The target is an HIT family protein from an unclassified Paenibacillus.

Target sequence: MDCLGCRIANGIEPGLNIVYANEYITCVLDIDPFNEGHTLILPKKHYWDVDEMDAETAHAVMDASQKLSALFKRLYQPDGIRIIADGGKFNDLTHYHMHVLPRYEGDGLLWGEPLHPDGAGGRLGETRLRMVEALIEKEPMLKKAMDTLEFLSQDAASNEASSTSSKV

Starting nanobody, numbered sequentially along the chain: QVQLQESGGGLVQAGGSLRLSCAASGSTLSNYNMGWYRQAPGKEREQVAGISSDGETGYADSVKGRFTISRDNDTVYLQMNSLKPEDTAVYYCAAFDPRIPTVGYEPSYWGQGTQVTVSS

Predicted complex (target, then binder):
């Protein structure tokens, strides 16, 4: 598969402004920077989304972001640092890349308001439960502990409202 | 130590073709990303093509469709077709060792260069 991100990360795409590279990652200036120094961190292996990365590569990405953040503070004295990576349909490069850029008060890069709020703030308890149950299903040790606590709470439950009073 | 030696340069008429080769001694190139660079008189050295260890290729806009980079285990090639006088330069082979951290982005090894001259 022809991947621009892979060519960038492996230094075979001419005309790039690469500032740092190691065995796992390459840091290159964004060609359309929001603020001066706006940098992309790309893994050398082809990963689309963050959950695909091996641990060593993921650690190298984070280490590079720490290095860039310290560098920006020394060079630019920004008001803050933004770190962001989009996935799925919002990753135009189709290759994982983390943006690291200096931010300044009044620079116009703000969070947008949702166009159609769907009431997610009113469902936090329900959402928490769904997420916790899904995480436990993937983690066998947590699932085993959860099942044990449910059995114990049923033995102790004299009230009908108690579902699992003991938790992991 | 890797030592790179280019060959295949020479004098050619505009519209002609040349095939450059880059052979390694002292080590294999199979784990390295490789590039071809050129430097015309009075100009900065520029990368014209690159090839990764797994065979992905990249090209400068000025040579796309005319140049093709390829590799064997220990040799890297640059097929140059439809040559123009502005392609006149010394061409260098370069190797990048992915295990070595770099600031900027500097090849780990350079060849000595081979002259390509395209007459009008």
């Amino acid at each position: 598969m022809d991947c621009l991100g892979c060519r960038i990360a492996n230094g075979i795409e001419p005309g790039l402004n690469i500032v740092y590279a190691n065995e796992y990652i390459t840091c290159v200036l964004d060609i359309d920077p929001f603020n001066e120094g706006h940098t992309l961190i790309l893994p050398k292996k082809h990963y689309w989304d963050v959950d695909e990365m091996d641990a060593e590569t993921a650690h190298a990405v984070m280490d590079a972001s720490q290095k860039l953040s310290a560098l920006f503070k020394r060079l630019y004295q920004p008001d803050g640092i933004r770190i962001i990576a989009d996935g799925g349909k919002f990753n135009d490069l189709t290759h994982y890349h983390m943006h690291v850029l200096p931010r300044y008060e009044g620079d116009g890069l703000l969070w947008g308001e949702p166009l159609h709020p769907d009431g997610a703030g009113g469902r936090l308890g329900e959402t928490r439960l769904r997420m916790v149950e899904a995480l436990i299903e993937k983690e066998p040790m947590l699932k085993k502990a959860m099942d044990t606590l449910e059995f114990l709470s049923q033995d102790a439950a004299s009230n009908e409202a108690s579902s699992t009073s003991s938790k992991v | 130590q890797v030592q790179l030696q280019e060959s295949g340069g020479g004098l050619v008429q505009a519209g002609g073709s040349l095939r450059l080769s880059c052979a390694a001694s002292g080590s294999t190139l199979s784990n390295y990303n490789m590039g071809w660079y050129r430097q015309a008189p009075g100009k900065e050295r520029e990368q014209v093509a690159g090839i990764s260890s797994d065979g992905e290729t990249g090209y400068a806009d000025s040579v796309k469709g005319r140049f093709t980079i390829s590799r064997d285990n220990d040799t890297v090639y640059l097929q140059m077709n439809s040559l123009k006088p502005e392609d006149t330069a010394v061409y260098y082979c370069a190797a990048f060792d992915p295990r070595i951290p770099t600031v900027g982005y500097e090849p780990s090894y350079w060849g000595q260069g081979t002259q390509v001259t395209v007459s009008s």

All structures and binding effects here are predicted by computer, and none was measured in a laboratory.

Q: What does Gly58→Ala do in the binder's CDR2?

A: It is predicted to be tolerated, with no clear gain. Glycine only grazes the target, whereas alanine's methyl group rests against target Arg7, Ile12 and Glu13. The binder's framework Gln47 also gains a hydrogen bond to the backbone of target Ile12. These contacts make little difference, and the starting design remains the parent, the design on which the next step builds.

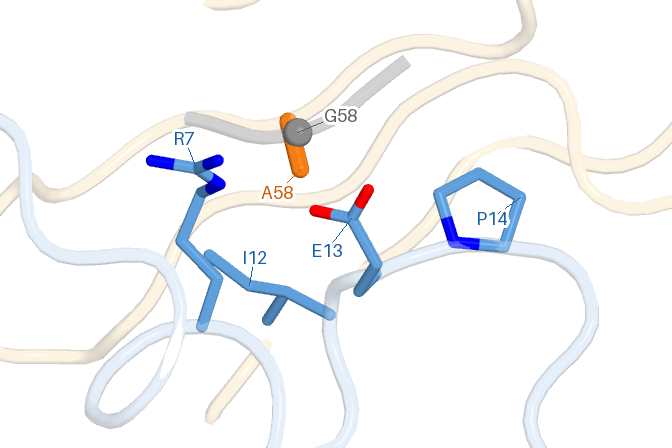
Gly58→Ala beside target Arg7, Ile12, Glu13 and Pro14, with the old side chain gray, the new one orange and target residues blue. In every panel, a dashed line is a polar contact in that particular model; the text goes by what most predictions agree on, which may be fewer bonds.

Q: How about Ser52→Phe and Tyr59→Leu in CDR2, with Gly104→Trp in CDR3?

A: The trio is predicted to weaken binding severely, and no reliable complex emerges. In the parent, Ser52 and Tyr59 brush target Ile12 and Pro14 respectively, while Gly104 forms a backbone-to-backbone hydrogen bond with target Val19. Two small residues become bulky aromatics, so crowding is plausible, but no single mutation can be blamed.

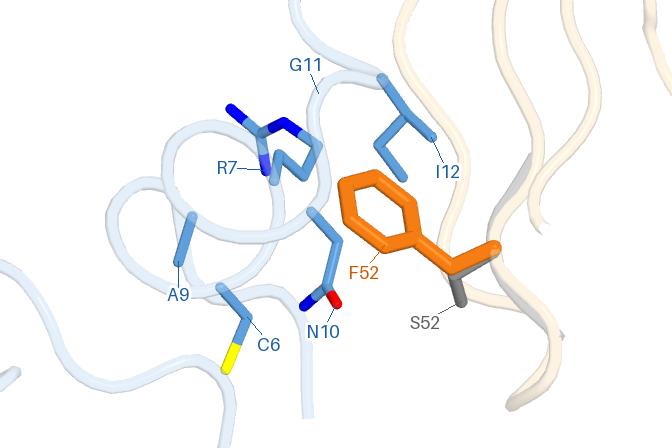
Ser52→Phe laid onto the parent's pose, near target Cys6, Arg7, Asn10 and Ile12.

Q: What happens with Gly104→Tyr alone?

A: Computed binding drops sharply, again without a dependable pose. Pairing with the target strand at Val19 may require the close approach or backbone flexibility that glycine allows. That would fit the tryptophan variant too. Gly104 stays.

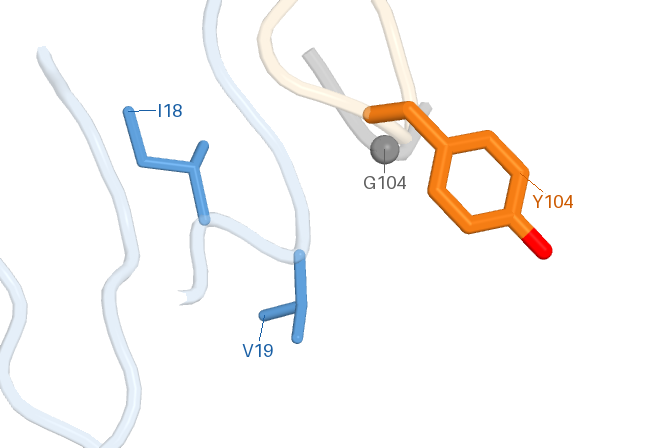
Gly104→Tyr beside target Ile18 and Val19.

Q: What follows from Glu56→Leu in CDR2?

A: This mutation is predicted to strengthen binding. Glutamate only skims the target's N-terminal region, while leucine settles against target Asp2, Cys6, Arg7 and Ile12. A hydrophobic side chain probably suits the cysteine, the isoleucine and the arginine's carbon stem, and it removes a negative charge near Asp2. The gain comes even though binder Tyr105 loses its hydrogen bond to the target's Asn10 backbone and its packing on Ala21. The Leu56 design becomes the parent.

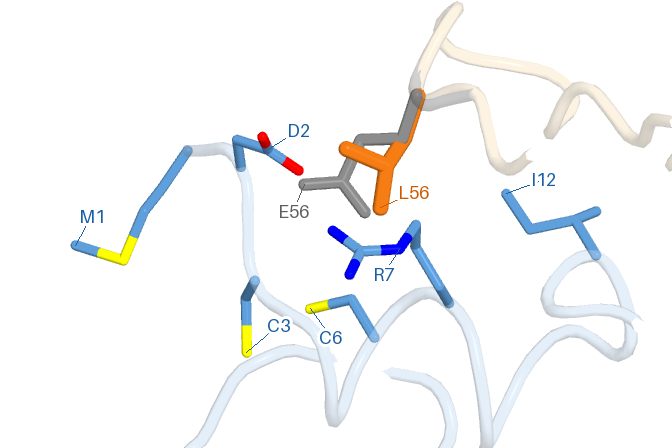
Glu56→Leu among target Asp2, Cys6, Arg7 and Ile12.

Q: And Gly58→Ala, now that Leu56 is present?

A: This time the variant is expected to be a stronger binder. Alanine turns glycine's glancing contact into packing on target Ile12 and Glu13, and binder Gln47 again gains its hydrogen bond to the Ile12 backbone. The contacts resemble those of the first step, so they don't explain the different result. Perhaps the methyl group matters more once leucine also covers Ile12. Ala58 is carried forward.

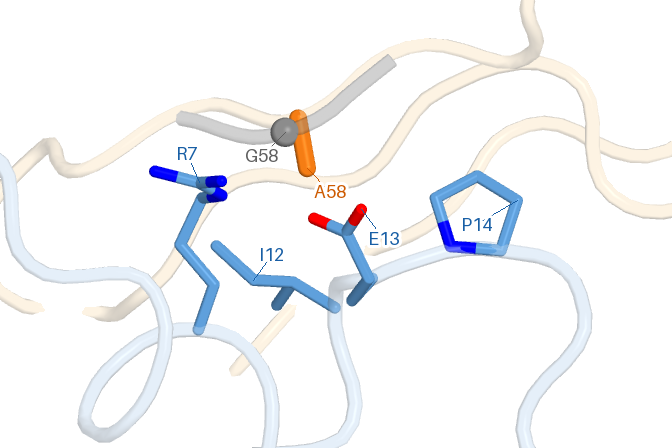
Gly58→Ala near target Arg7, Ile12, Glu13 and Pro14.

Q: What does Arg99→Lys do in CDR3?

A: Computed binding hardly moves. Lysine lies against target Glu23, which arginine only grazed. Both are positively charged, so the chemistry facing this acidic residue changes little. The parent keeps Arg99.

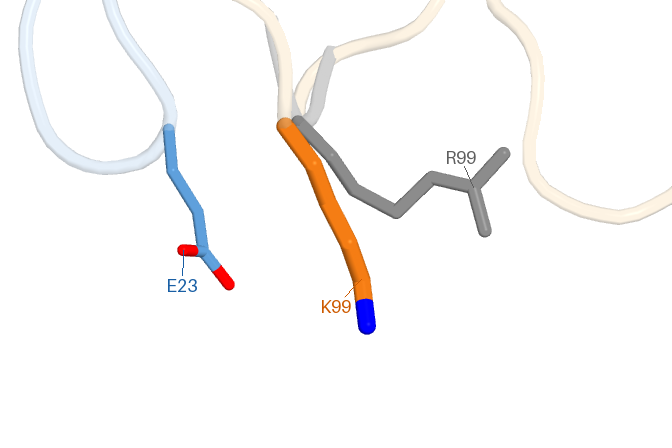
Arg99→Lys beside target Glu23.

Q: How does Ser52→Asn fare in CDR2?

A: It is predicted to be harmless but no improvement. In the parent, serine sits against target Ile12, whereas asparagine's amide hydrogen-bonds to target Asn10. The exchange of packing for a polar contact seems to come out even, and Ser52 stays.

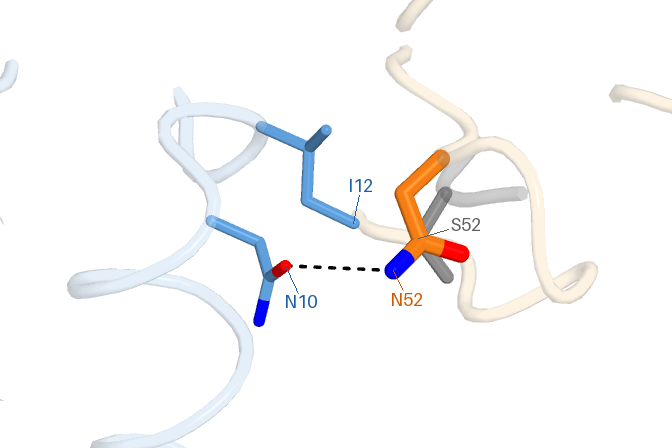
Ser52→Asn near target Asn10 and Ile12.

Q: What about Asn33→Asp in CDR1, Ile51→Met in CDR2 and Tyr105→Met in CDR3?

A: Together they are predicted to be very damaging, leaving no trustworthy pose. In this parent, Asn33 and Tyr105 both hydrogen-bond to the backbone of target Asn10, and Tyr105 also lies across target Gly11, Ile18 and Ala21. Ile51 only brushes target Ile12. Aspartate lacks asparagine's hydrogen-bond donor, and methionine lacks tyrosine's ring and hydroxyl. Either loss could matter, but this step cannot separate the three mutations.

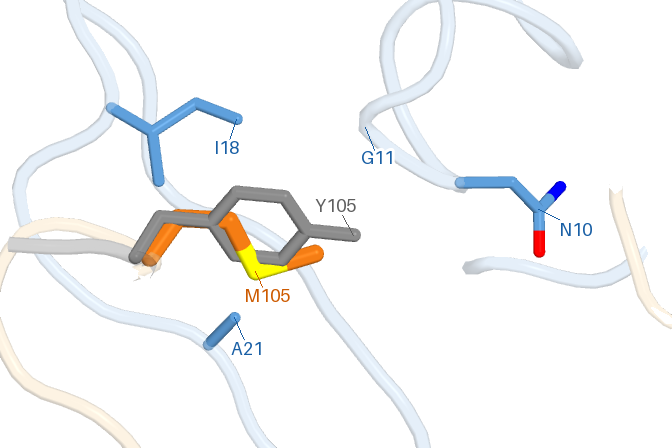
Tyr105→Met near target Asn10, Gly11, Ile18 and Ala21.

Q: What comes of Gly50→Leu and Ala58→Ser in CDR2, with Pro101→Val in CDR3?

A: Computed binding falls steeply, and the binder finds no convincing placement. Gly50 lies just within reach of target Ile12, where leucine may not fit. Serine adds polarity where Ala58 meets target Ile12 and Glu13, and valine removes the rigid proline ring that rests on target Asn22. Any of these could contribute, and none is kept.

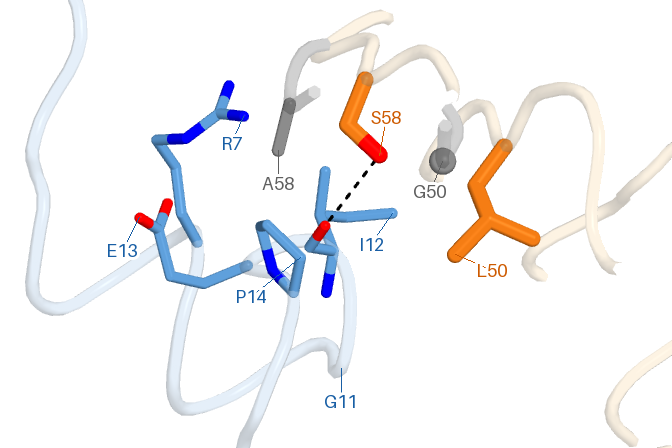
Ala58→Ser and Gly50→Leu near target Arg7, Ile12, Glu13 and Pro14.

Q: And Gly50→Leu with Leu56→Ile and Tyr59→Arg, all in CDR2?

A: This is expected to be a far weaker binder, also lacking a reliable pose. Isoleucine branches closer to the backbone than Leu56, which may spoil the fit against target Asp2, Cys6, Arg7 and Ile12. Arginine adds a charge where Tyr59 skims target Pro14. Gly50→Leu appears in both this step and the previous one, making it a suspect, though it is never tested alone.

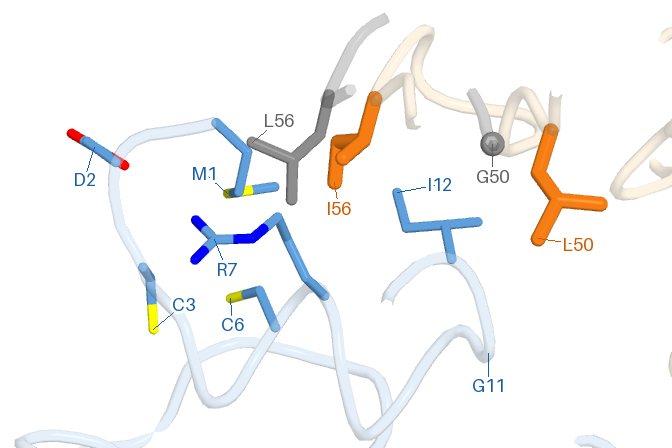
Leu56→Ile and Gly50→Leu near target Asp2, Cys6, Arg7 and Ile12.

Q: What does Tyr59→Ile do by itself?

A: It is predicted to be tolerated, with no real benefit. Isoleucine, like tyrosine, makes only marginal contact with target Pro14, which suggests that the interface does not need the aromatic ring here. The parent is unchanged.

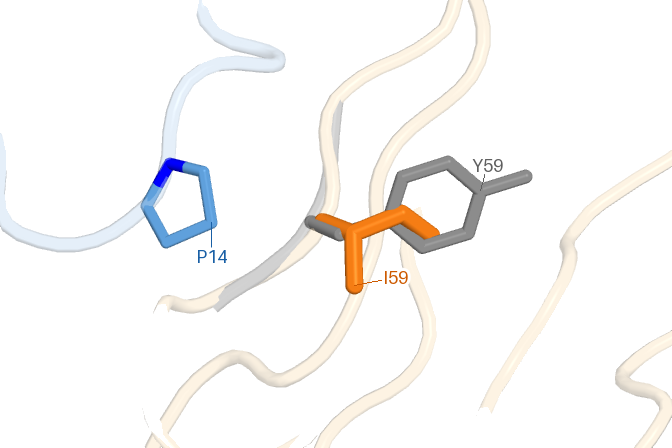
Tyr59→Ile beside target Pro14.

Q: How about Thr102→His in CDR3?

A: Computed binding stays about level. Both residues hydrogen-bond to target Ala21 backbone to backbone, a contact that different side chains can preserve. Histidine is not adopted.

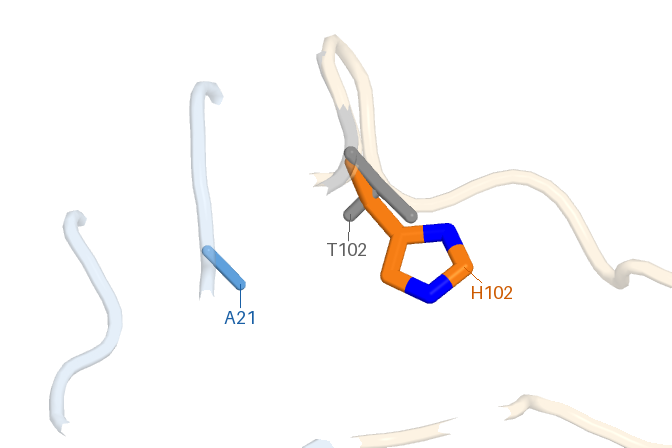
Thr102→His beside target Ala21.

Q: What happens with Leu56→Tyr and Tyr59→Phe in CDR2, plus Pro101→Phe in CDR3?

A: The set is predicted to be highly harmful. Tyr56 contacts target Met1 and Cys6, giving up leucine's packing on Asp2, Arg7 and Ile12. Phe101 lies on target Tyr20 instead of Asn22, and Phe59 still only skims Pro14.

Elsewhere, binder Asn33 gains a hydrogen bond to target Asn10, and binder Ser52 shifts from Ile12 to Asn10. Binder Ala58 and Ala60 lose their packing on target Glu13 and Pro14 respectively. The new rings may push the binder off the Ile12 loop, though their separate effects are unknown. The parent stands.

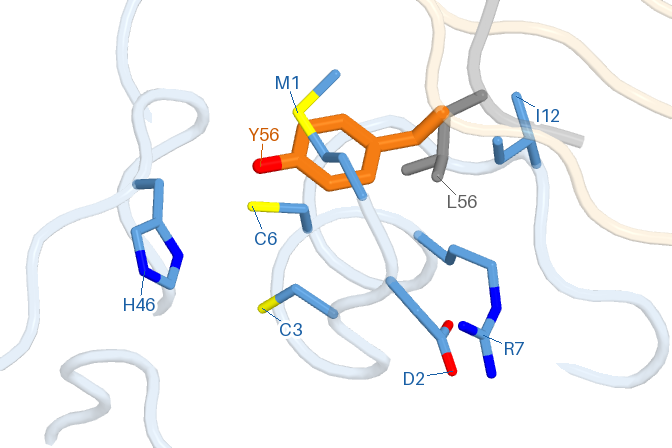
Leu56→Tyr near target Met1, Asp2, Cys6, Arg7 and Ile12.

Q: What follows from Ile51→Leu in CDR2, with Pro101→Val and Val103→Arg in CDR3?

A: These are predicted to weaken binding greatly, and no credible complex forms. Ile51 only grazes target Ile12, and Val103 only grazes target Val19 and Tyr20. However, Val103 sits between the binder residues that pair with the target strand, so a long, charged arginine could disturb that pairing. So could losing Pro101 from target Asn22. Every variant replacing this proline fares badly, but always alongside other mutations.

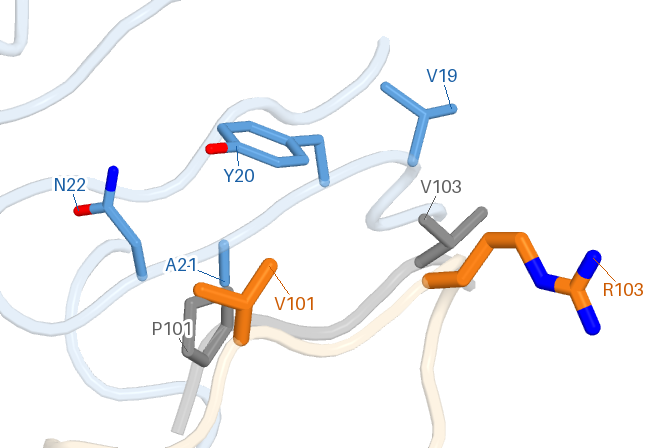
Pro101→Val and Val103→Arg along target Val19, Tyr20, Ala21 and Asn22.

Q: What about Phe96→Val, Arg99→Lys and Thr102→Met, all in CDR3?

A: The combination is predicted to be advantageous. Neither residue at position 96 makes steady contact with the target. Lys99 rests on target Glu23, which arginine only brushed, and Met102 keeps the backbone hydrogen bond to target Ala21. Since Arg99→Lys alone changed little, the gain probably involves the other mutations or the three together, but the contacts don't explain it. All three enter the parent.

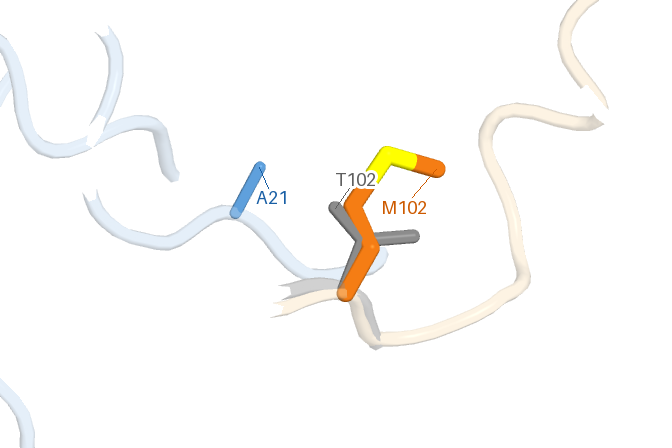
Thr102→Met beside target Ala21.

Q: What does Ala58→Lys do in CDR2?

A: Computed binding goes down heavily, with no dependable pose. In the parent, alanine fits against target Arg7, Ile12 and Glu13. Lysine might in principle pair with Glu13, but it is probably too long for this space, and it brings a positive charge close to Arg7. Ala58 stays.

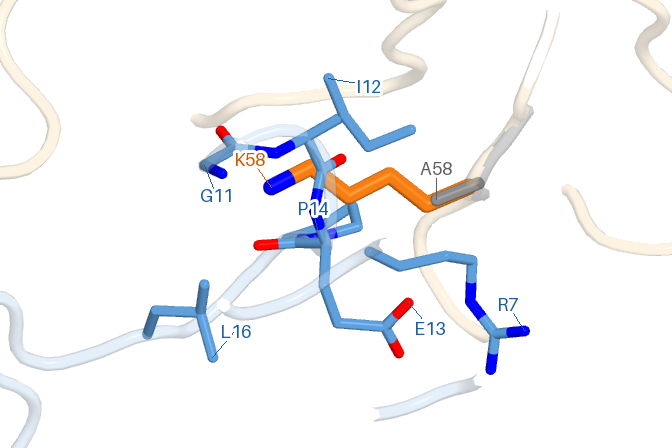
Ala58→Lys laid onto the parent's pose, near target Arg7, Ile12, Glu13 and Pro14.

The best design overall carries Glu56→Leu, Gly58→Ala, Phe96→Val, Arg99→Lys and Thr102→Met. It is expected to be a much stronger binder than the starting nanobody, although its modelled interface is only moderately certain.

Final sequence: QVQLQESGGGLVQAGGSLRLSCAASGSTLSNYNMGWYRQAPGKEREQVAGISSDGLTAYADSVKGRFTISRDNDTVYLQMNSLKPEDTAVYYCAAVDPKIPMVGYEPSYWGQGTQVTVSS

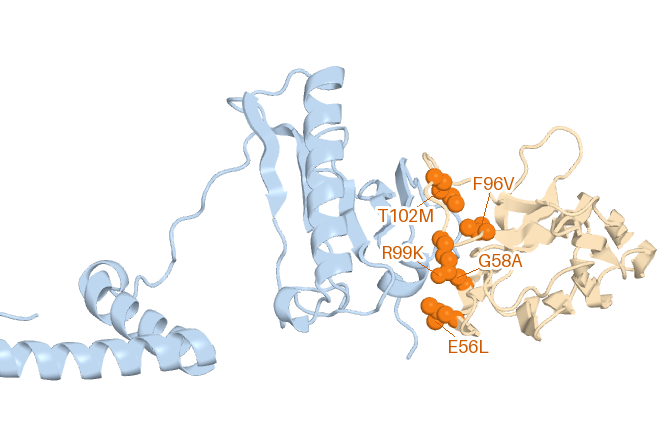
The final complex, with the target pale blue, the binder pale orange and side chains that differ from the start shown as orange spheres.

The predictions favor compact nonpolar coverage of the target's Cys6, Arg7 and Ile12. On the binder, that means leucine at 56 and, alongside it, alanine at 58, with a small polar residue at 52. Binder Asn33 and Gln47 hydrogen-bond to the backbone of target Asn10 and Ile12 respectively, while Gln47 and Ala60 rest on target Pro14.

Along the target strand, the predictions favor backbone pairing, from binder Gly104 to Val19 and from binder 102 to Ala21. Position 102 accepts several side chains. Around this pairing, the best design keeps Pro101 on target Asn22, Tyr105 on target Gly11 and Ile18, and a positive residue at 99 facing target Glu23. Its Val96, Lys99 and Met102 are supported only as a set.

The clearest things to avoid on the binder are an aromatic ring at 104 and lysine at 58. Enlarging Gly50, putting a ring at 52 or 56, and replacing Asn33, Pro101 or Tyr105 also look risky, though that evidence comes only from combined mutations.